The target is a peptidylprolyl isomerase from Sarcopterygii.

Target sequence: MGVEVETISPGDGRTFPKKGQTCVVHYTGMLQNGKKFDSSRDRNKPFRFKTGRQEVIKGFEEGTAQMSLGQRAKLTCTPDVAYGATGHPGVIPPNATLIFDVELLRLE

Starting nanobody binder, numbered sequentially along its chain: QLQLVESGGGLVQAGGSLRLSCTASGSAARMGWFRQGPGKEREFVAVIDVSSGRTYYVDSVKGRFTISRDNAKNTLYLQMNSLKSEDTAVYYCAAHALENVRSIYWGKGTRVTVSS

Predicted structure:
């Protein structure tokens, strides 16, 4: 499994994202050494993406799909569900495992 | 979705030059070039941060390749000088949004062949 989901705060346990819905989240993305590379919280604006459209890296989508409404979780995304061997030059090194602190705020 | 269309590939003799173009259907935070040689994995070539203009290159192309962008035309360029046979590859345009959680958008590629 390329993404691991560890609950920080539970959600409602019953309302999960469905394909085609828009997820509204806050997230903080970190490298394994704890270095932050991005955060919607720093921008003070929730991040929105539509599931099933490959708008976000695979691990983020798959991890968020396992979260219920209101849940906050730590997602650990191995390179195969993140940016792989190519990375994201200047931001994400090749073959990086990424850690996301994600809170599922709303489904629309 | 962001659409990327590459052009400018072709056959060129070693020591020669080519300029690749990539037209994007919308805005991106970073744009770049990757290449895939015969029997090899896709590798990073160059990237430009759109807002700052900061560029990054793989060591093997430094001093020979120049990445640039025309903001008005939403077009990315790769000027390739002093071409070598090892530069033979399919060159892919890539784009990434501001949010560093989003997927990378890829073009279909343009072929560059450097003959000796």
């Amino acid at each position: 499994m390329g993404v691991e989901v560890e609950t920080i705060s539970p959600g409602d346990g019953r309302t999960f994202p469905k394909k085609g819905q828009t997820c509204v989240v806050h997230y903080t993305g970190m490298l394994q050494n704890g270095k932050k590379f991005d955060s919607s919280r720093d921008r003070n604006k929730p991040f929105r993406f539509k599931t099933g459209r490959q708008e976000v890296i695979k691990g983020f989508e798959e991890g968020t799909a396992q979260m219920s409404l209101g849940q906050r979780a730590k997602l650990t995304c191995t390179p195969d569900v993140a940016y792989g061997a190519t990375g994201h030059p200047g931001v994400i090194p090749p073959n990086a495992t990424l850690i996301f602190d994600v809170e599922l705020l709303r489904l629309e | 979705q962001l659409q990327l269309v590459e052009s400018g590939g072709g056959l060129v003799q070693a020591g020669g030059s080519l300029r690749l173009s990539c037209t994007a259907s919308g805005s991106a935070a970073r744009m770049g070039w990757f290449r895939q040689g015969p029997g090899k994995e896709r590798e990073f070539v160059a990237v430009i941060d759109v807002s700052s203009g900061r560029t990054y290159y793989v060591d093997s192309v430094k001093g020979r390749f120049t990445i640039s962008r025309d903001n008005a035309k939403n077009t990315l360029y790769l000027q390739m000088n002093s071409l070598k046979s090892e530069d033979t590859a399919v060159y892919y345009c890539a784009a990434h949004a501001l949010e560093n959680v989003r997927s990378i958008y890829w073009g279909k590629g343009t072929r560059v062949t450097v003959s000796s």

All structures and binding effects here are computed predictions, not measurements.

## Trial 1: position 103

If the binder takes the edit Ser103 to Val, does predicted binding go down? No, it goes up. Serine hydrogen-bonds to the backbone of target Gln54 and Val56. Valine gives up those bonds but rests against Val56 and keeps the backbone pairing with target Glu55, which suggests that a nonpolar, strand-favoring residue suits this spot. Binder Arg102 also gains a hydrogen bond to the backbone of target Arg48, while binder Asn100 loses contact with target Val91. Val103 joins the parent sequence, the best design so far.

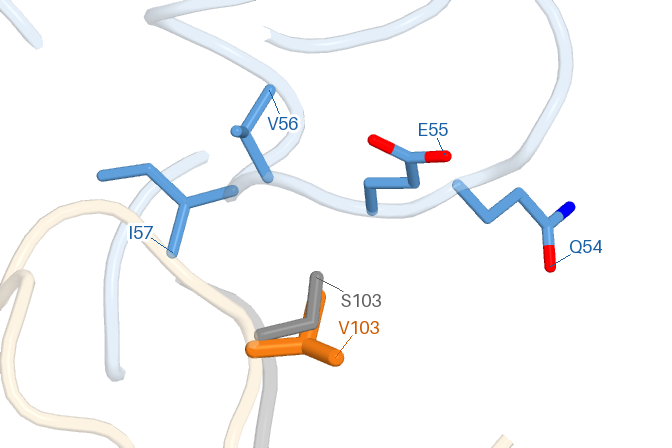
Binder Ser103 to Val, with the old side chain gray, the new one orange, and target Gln54, Glu55, Val56 and Ile57 blue. The close-ups each come from a single predicted structure, whose polar contacts are dashed; the text counts only contacts that most of the models share.

## Trial 2: position 102

Is Arg102 to Ser in the binder likely to hurt the interaction? Yes, it is predicted to hurt badly. Arginine lies against target Phe47, forms a salt bridge with Glu55 and hydrogen-bonds to the Arg48 backbone. Serine is probably too short to replace it, and the variant has no reliable modelled pose. The parent sequence stays.

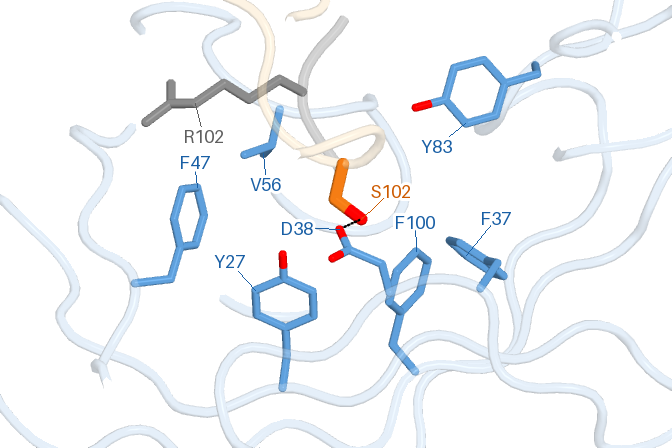
Binder Arg102 to Ser, shown with target residues including Phe47, Val56 and Tyr83.

## Trial 3: position 102

What is the call on binder Arg102 to Pro: keep, cut or indifferent? Cut; predicted binding worsens greatly, and the binder cannot be placed with confidence. Proline lacks both arginine's charged side chain and a backbone NH, so it may also disturb this position's backbone hydrogen bond to target Tyr83.

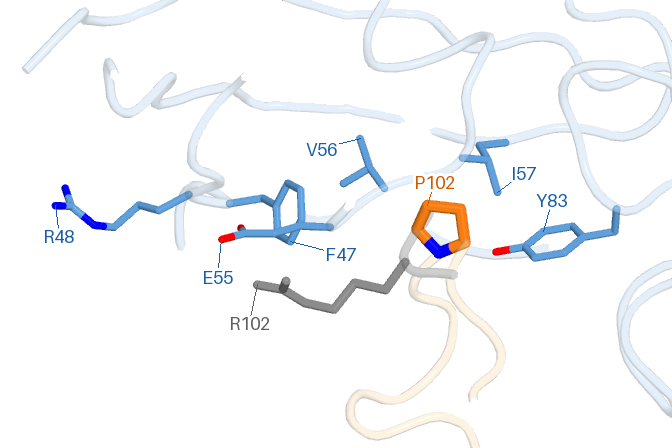
Binder Arg102 to Pro, laid onto the parent's pose beside target Phe47, Arg48, Glu55 and Tyr83.

## Trial 4: position 102

Does the binder with Arg102 to Val hold onto the target as well as before? No, its predicted hold is far weaker, and its pose is uncertain. A short, uncharged branch presumably cannot serve a site that combines target Phe47 with acidic Glu55. Arg102 stays.

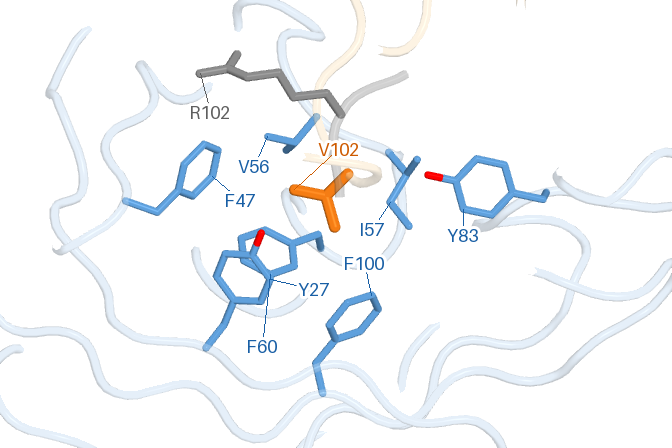
Binder Arg102 to Val, shown with target Phe47, Val56, Ile57 and Tyr83.

## Trial 5: position 100

What happens to binding with Asn100 to Lys in the binder? It is predicted to increase. Asparagine's hydrogen bonds to target His88 and the Phe37 backbone disappear. Lysine still touches target Phe37 and Asp38, keeps the backbone bonds to Asp38 and Tyr83, and adds packing against His88 and Val91, although binder Arg30 loses its contact with Val91. The longer carbon chain probably covers this partly aromatic surface better. Lys100 joins Val103 in the parent sequence.

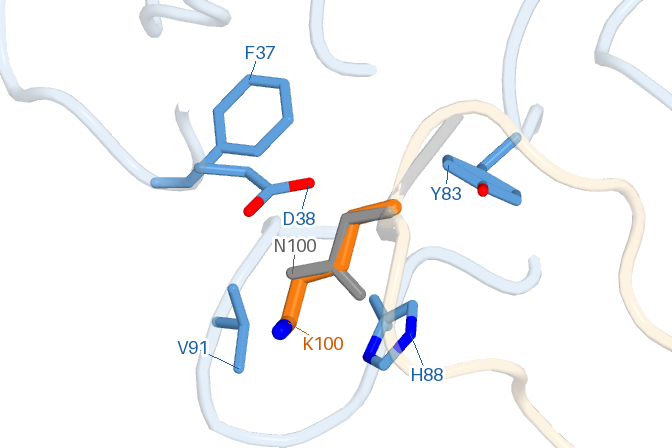
Binder Asn100 to Lys, shown with target Phe37, Asp38, Tyr83, His88 and Val91.

## Trial 6: position 99

If the binder takes Glu99 to Leu, does predicted binding go down? Yes, it drops sharply. Glutamate's steady contact is with target Phe47, which might seem a good partner for leucine, yet no dependable pose emerges. That contact alone does not explain the loss. Glu99 stays.

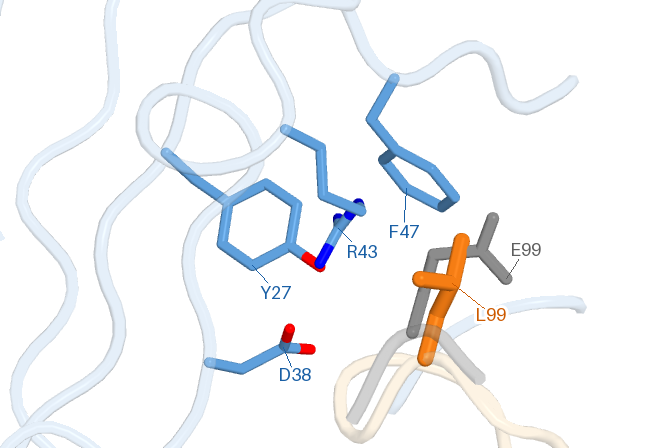
Binder Glu99 to Leu, shown with target Tyr27, Asp38, Arg43 and Phe47.

## Trial 7: position 102

Is binder Arg102 to Ile likely to harm the interaction? Yes, severe harm is predicted. The pose changes, and the links from this position to target Glu55, Arg48 and Tyr83 vanish. Isoleucine instead sits among target Tyr27, Phe47, Val56, Ile57, Phe60 and Phe100, roughly where binder Val101 sits in the parent. A second hydrophobic residue may compete for that pocket and pull the loop out of register. The edit is dropped.

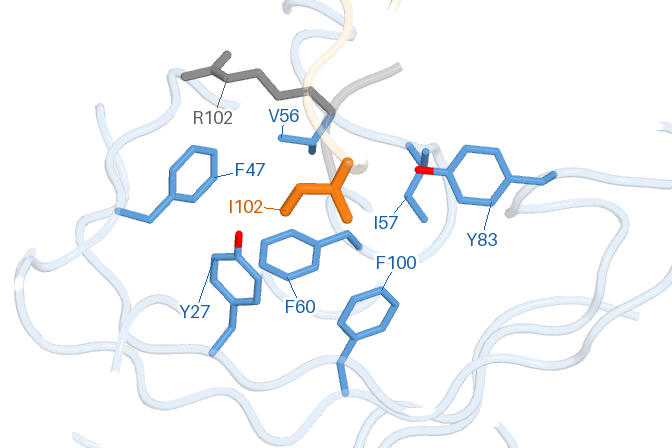
Binder Arg102 to Ile, shown with target Tyr27, Phe47, Ile57, Phe60 and Phe100.

## Trial 8: position 102

Keep, cut or indifferent: which fits binder Arg102 to Leu? Cut; computed binding is much worse, with no trustworthy pose. Leucine could in principle lie against target Phe47 as arginine does, so hydrophobic bulk alone appears insufficient here.

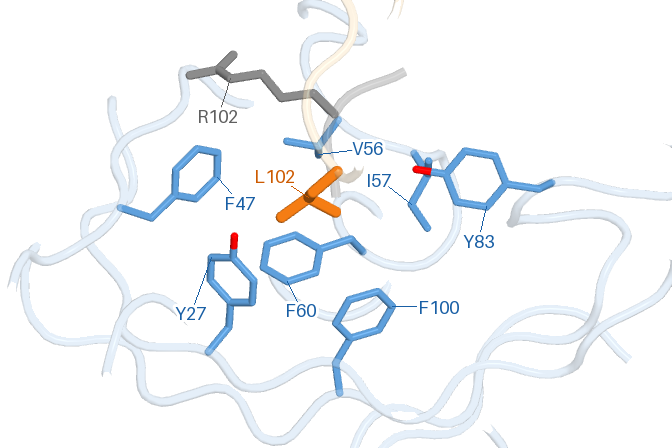
Binder Arg102 to Leu, shown with target Tyr27, Phe47, Val56 and Tyr83.

## Trial 9: position 97

Does the binder with Ala97 to Pro hold on as well as before? Yes, about as well in the prediction. Neither residue makes lasting contact with the target, and the loop apparently tolerates proline's rigidity here. With no clear gain, the parent sequence retains Ala97.

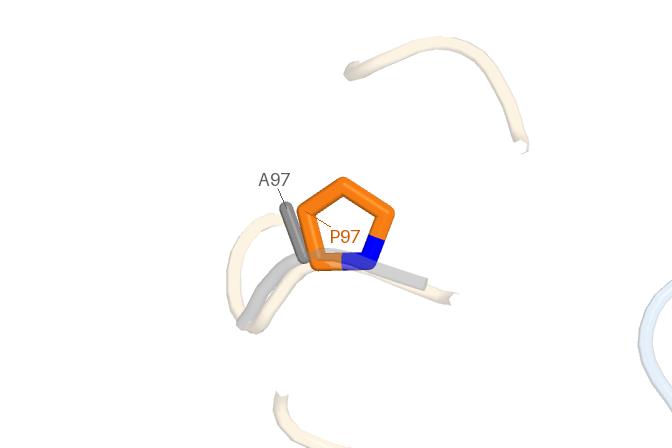
Binder Ala97 to Pro, with no target residue close enough to be drawn.

## Trial 10: position 99

What happens to binding with binder Glu99 to Arg? It is expected to decrease. Arginine keeps the contact with target Phe47 but also presses against target Arg43, and the like charges probably repel. Binder Arg102 loses its bond to the backbone of target Arg48, while binder Arg42 gains contact with target Thr86. The parent sequence is unchanged.

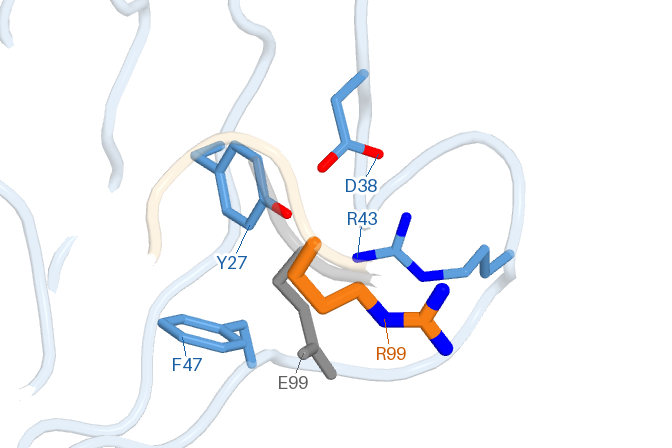
Binder Glu99 to Arg, shown with target Tyr27, Asp38, Arg43 and Phe47.

## Trial 11: position 102

If the binder takes Arg102 to Lys, does predicted binding go down? No, it holds about steady. Lysine preserves the contact with target Phe47 and the backbone bond to Tyr83, but loses the Glu55 salt bridge and the Arg48 bond. Those particular links therefore seem less important than having a long, positively charged side chain. Arg102 remains in the parent sequence.

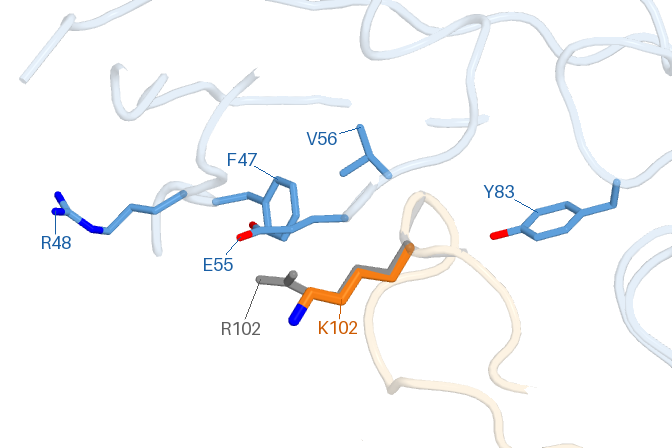
Binder Arg102 to Lys, shown with target Phe47, Arg48, Glu55 and Tyr83.

## Trial 12: position 100

Is binder Lys100 to Pro likely to hurt the interaction? Yes, it is predicted to. Proline still touches target Phe37, Asp38 and Val91, but no longer reaches His88. The backbone hydrogen bond to Asp38 also goes, consistent with proline's missing NH. Both losses may contribute, and Lys100 stays.

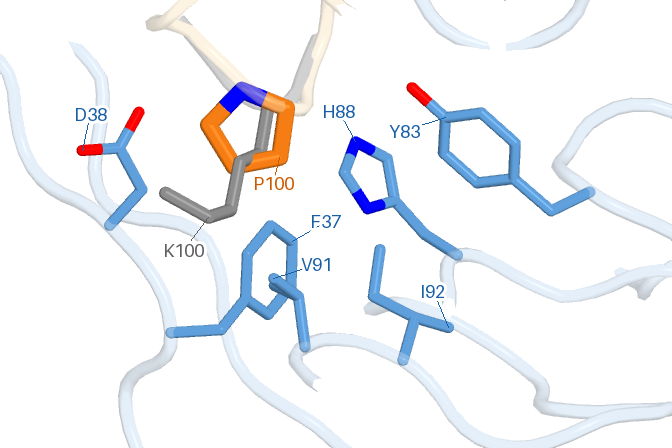
Binder Lys100 to Pro, shown with target Phe37, Asp38, His88 and Val91.

## Trial 13: position 104

What is the call on binder Ile104 to Val: keep, cut or indifferent? Indifferent; modelled binding is essentially flat. The shorter side chain loses steady contact with target Tyr83, and binder Trp106 comes away from target Thr86, so these contacts seem to contribute little. The parent sequence retains Ile104.

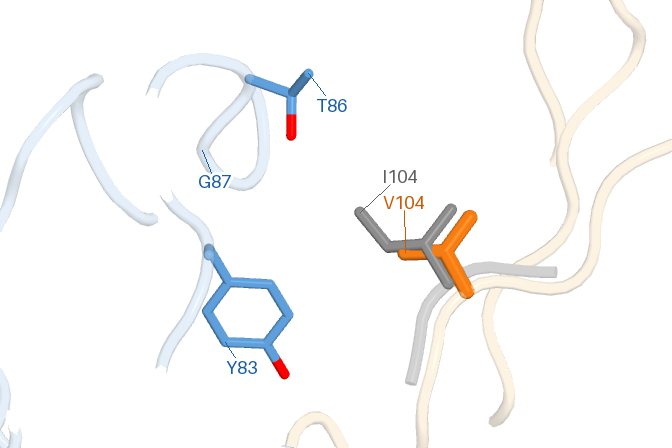
Binder Ile104 to Val, shown with target Tyr83, Thr86 and Gly87.

## Trial 14: position 102

With Lys100 now in the binder, does the Arg102 to Ser variant hold on as well as the parent sequence? No, its predicted hold is again far weaker, with no settled pose. Lys100 evidently cannot make up for losing the long, basic side chain beside target Phe47 and Glu55. The edit is dropped.

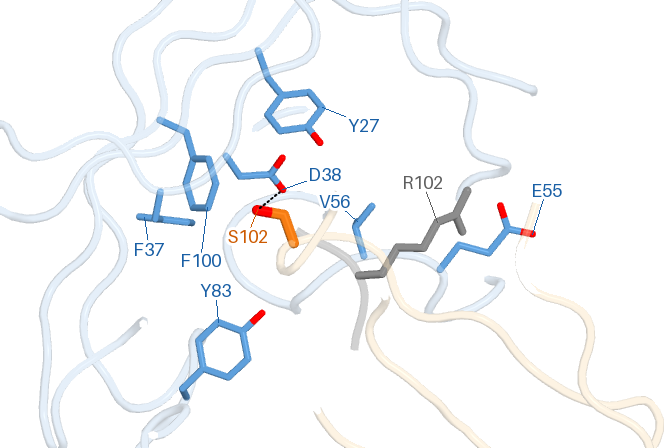
Binder Arg102 to Ser, shown with target residues including Glu55, Val56 and Tyr83.

## Trial 15: position 105

What happens to binding with binder Tyr105 to Phe? It is predicted to stay about the same. Neither ring engages the target steadily, so the hydroxyl appears dispensable. Tyr105 remains in the parent sequence.

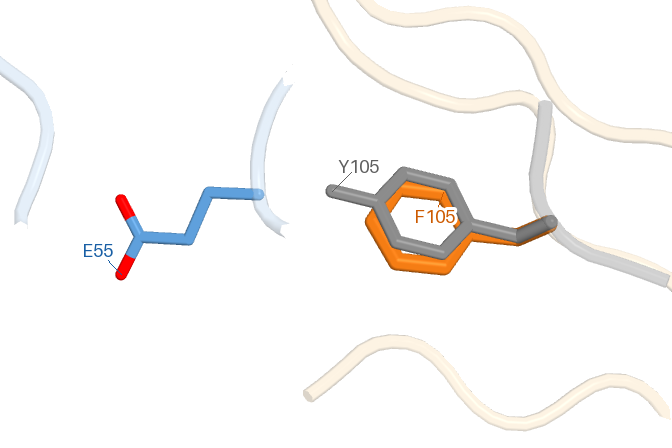
Binder Tyr105 to Phe, shown with target Glu55.

## Trial 16: position 99

If the binder takes Glu99 to Tyr, does predicted binding go down? Yes, it drops, even though tyrosine touches target Tyr27, Ser40 and Arg43 as well as Phe47. Elsewhere, binder Phe34 and Trp106 lose contact with target Pro89 and Thr86, respectively. Leucine, arginine and tyrosine all remove a negative charge, which may be useful near target Arg43, although no salt bridge is modelled there. Glu99 stays.

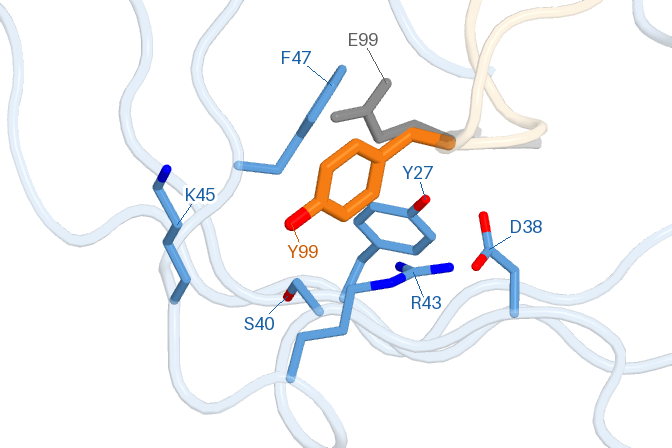
Binder Glu99 to Tyr, shown with target Tyr27, Ser40, Arg43 and Phe47.

## Trial 17: position 101

Is binder Val101 to Tyr likely to harm the interaction? Yes, the predicted damage is large. Valine nestles among target Tyr27, Phe47, Phe60 and Phe100 while its backbone pairs with that of Ile57. The variant has no reliable pose, plausibly because tyrosine is too large, and its tip too polar, for this pocket. Val101 stays.

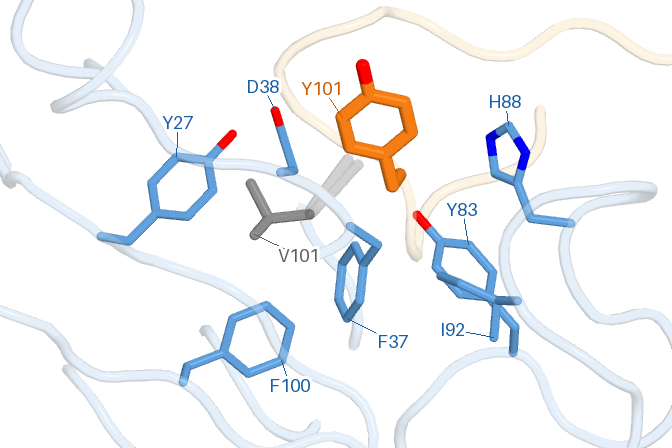
Binder Val101 to Tyr, laid onto the parent's pose beside target Tyr27, Phe37, Tyr83 and Phe100.

## Trial 18: position 104

Keep, cut or indifferent: which fits binder Ile104 to Tyr? Keep; predicted binding improves. Isoleucine touches only target Tyr83, whereas tyrosine also lies against Thr86 and His88 and hydrogen-bonds to His88 and the Gly87 backbone. A ring with a polar tip seems well matched to this target loop. Binder His96 gains a hydrogen bond to target Tyr83, while binder Phe34 and Lys100 lose contact with target Pro89 and Val91, respectively. Tyr104 joins the parent sequence.

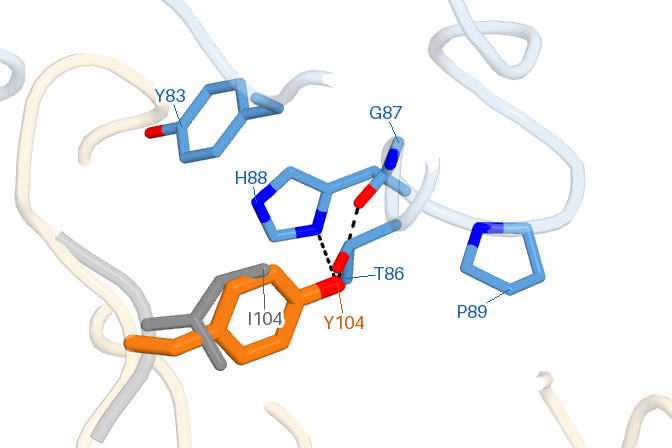
Binder Ile104 to Tyr, shown with target Tyr83, Thr86, Gly87, His88 and Pro89.

## What the target favors

The best design in the series combines Ser103 to Val, Asn100 to Lys and Ile104 to Tyr. It is predicted to bind far better than the starting design, with a confidently modelled interface.

Final sequence: QLQLVESGGGLVQAGGSLRLSCTASGSAARMGWFRQGPGKEREFVAVIDVSSGRTYYVDSVKGRFTISRDNAKNTLYLQMNSLKSEDTAVYYCAAHALEKVRVYYWGKGTRVTVSS

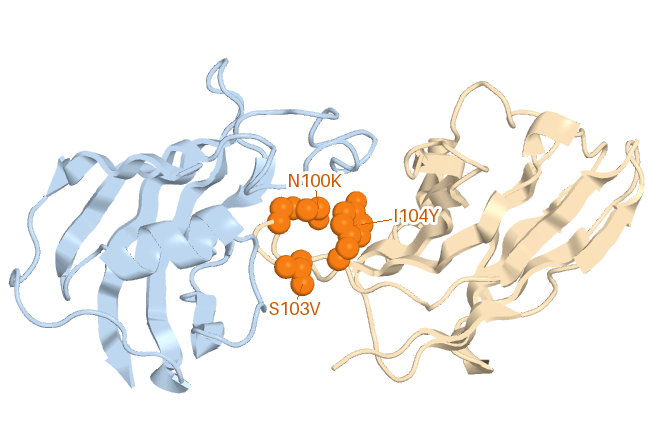
The whole final complex, with the target pale blue, the binder pale orange and the changed side chains Lys100, Val103 and Tyr104 as orange spheres.

The predictions favor an interface carried mainly by binder positions 99 to 104. At its center, a compact hydrophobic valine at 101 fills the target's aromatic pocket, and a long, basic arginine or lysine at 102 lies along target Phe47. Around these, the preferred residues are glutamate at 99 near target Arg43, lysine at 100 reaching target His88, valine at 103 against target Val56, and tyrosine at 104 for both packing and hydrogen bonding with the target's Tyr83 to His88 loop.

The predictions argue against short or nonpolar residues at binder position 102, a bulky ring at 101, proline at 100 or 102, where the backbone makes hydrogen bonds, and loss of the acidic side chain at 99.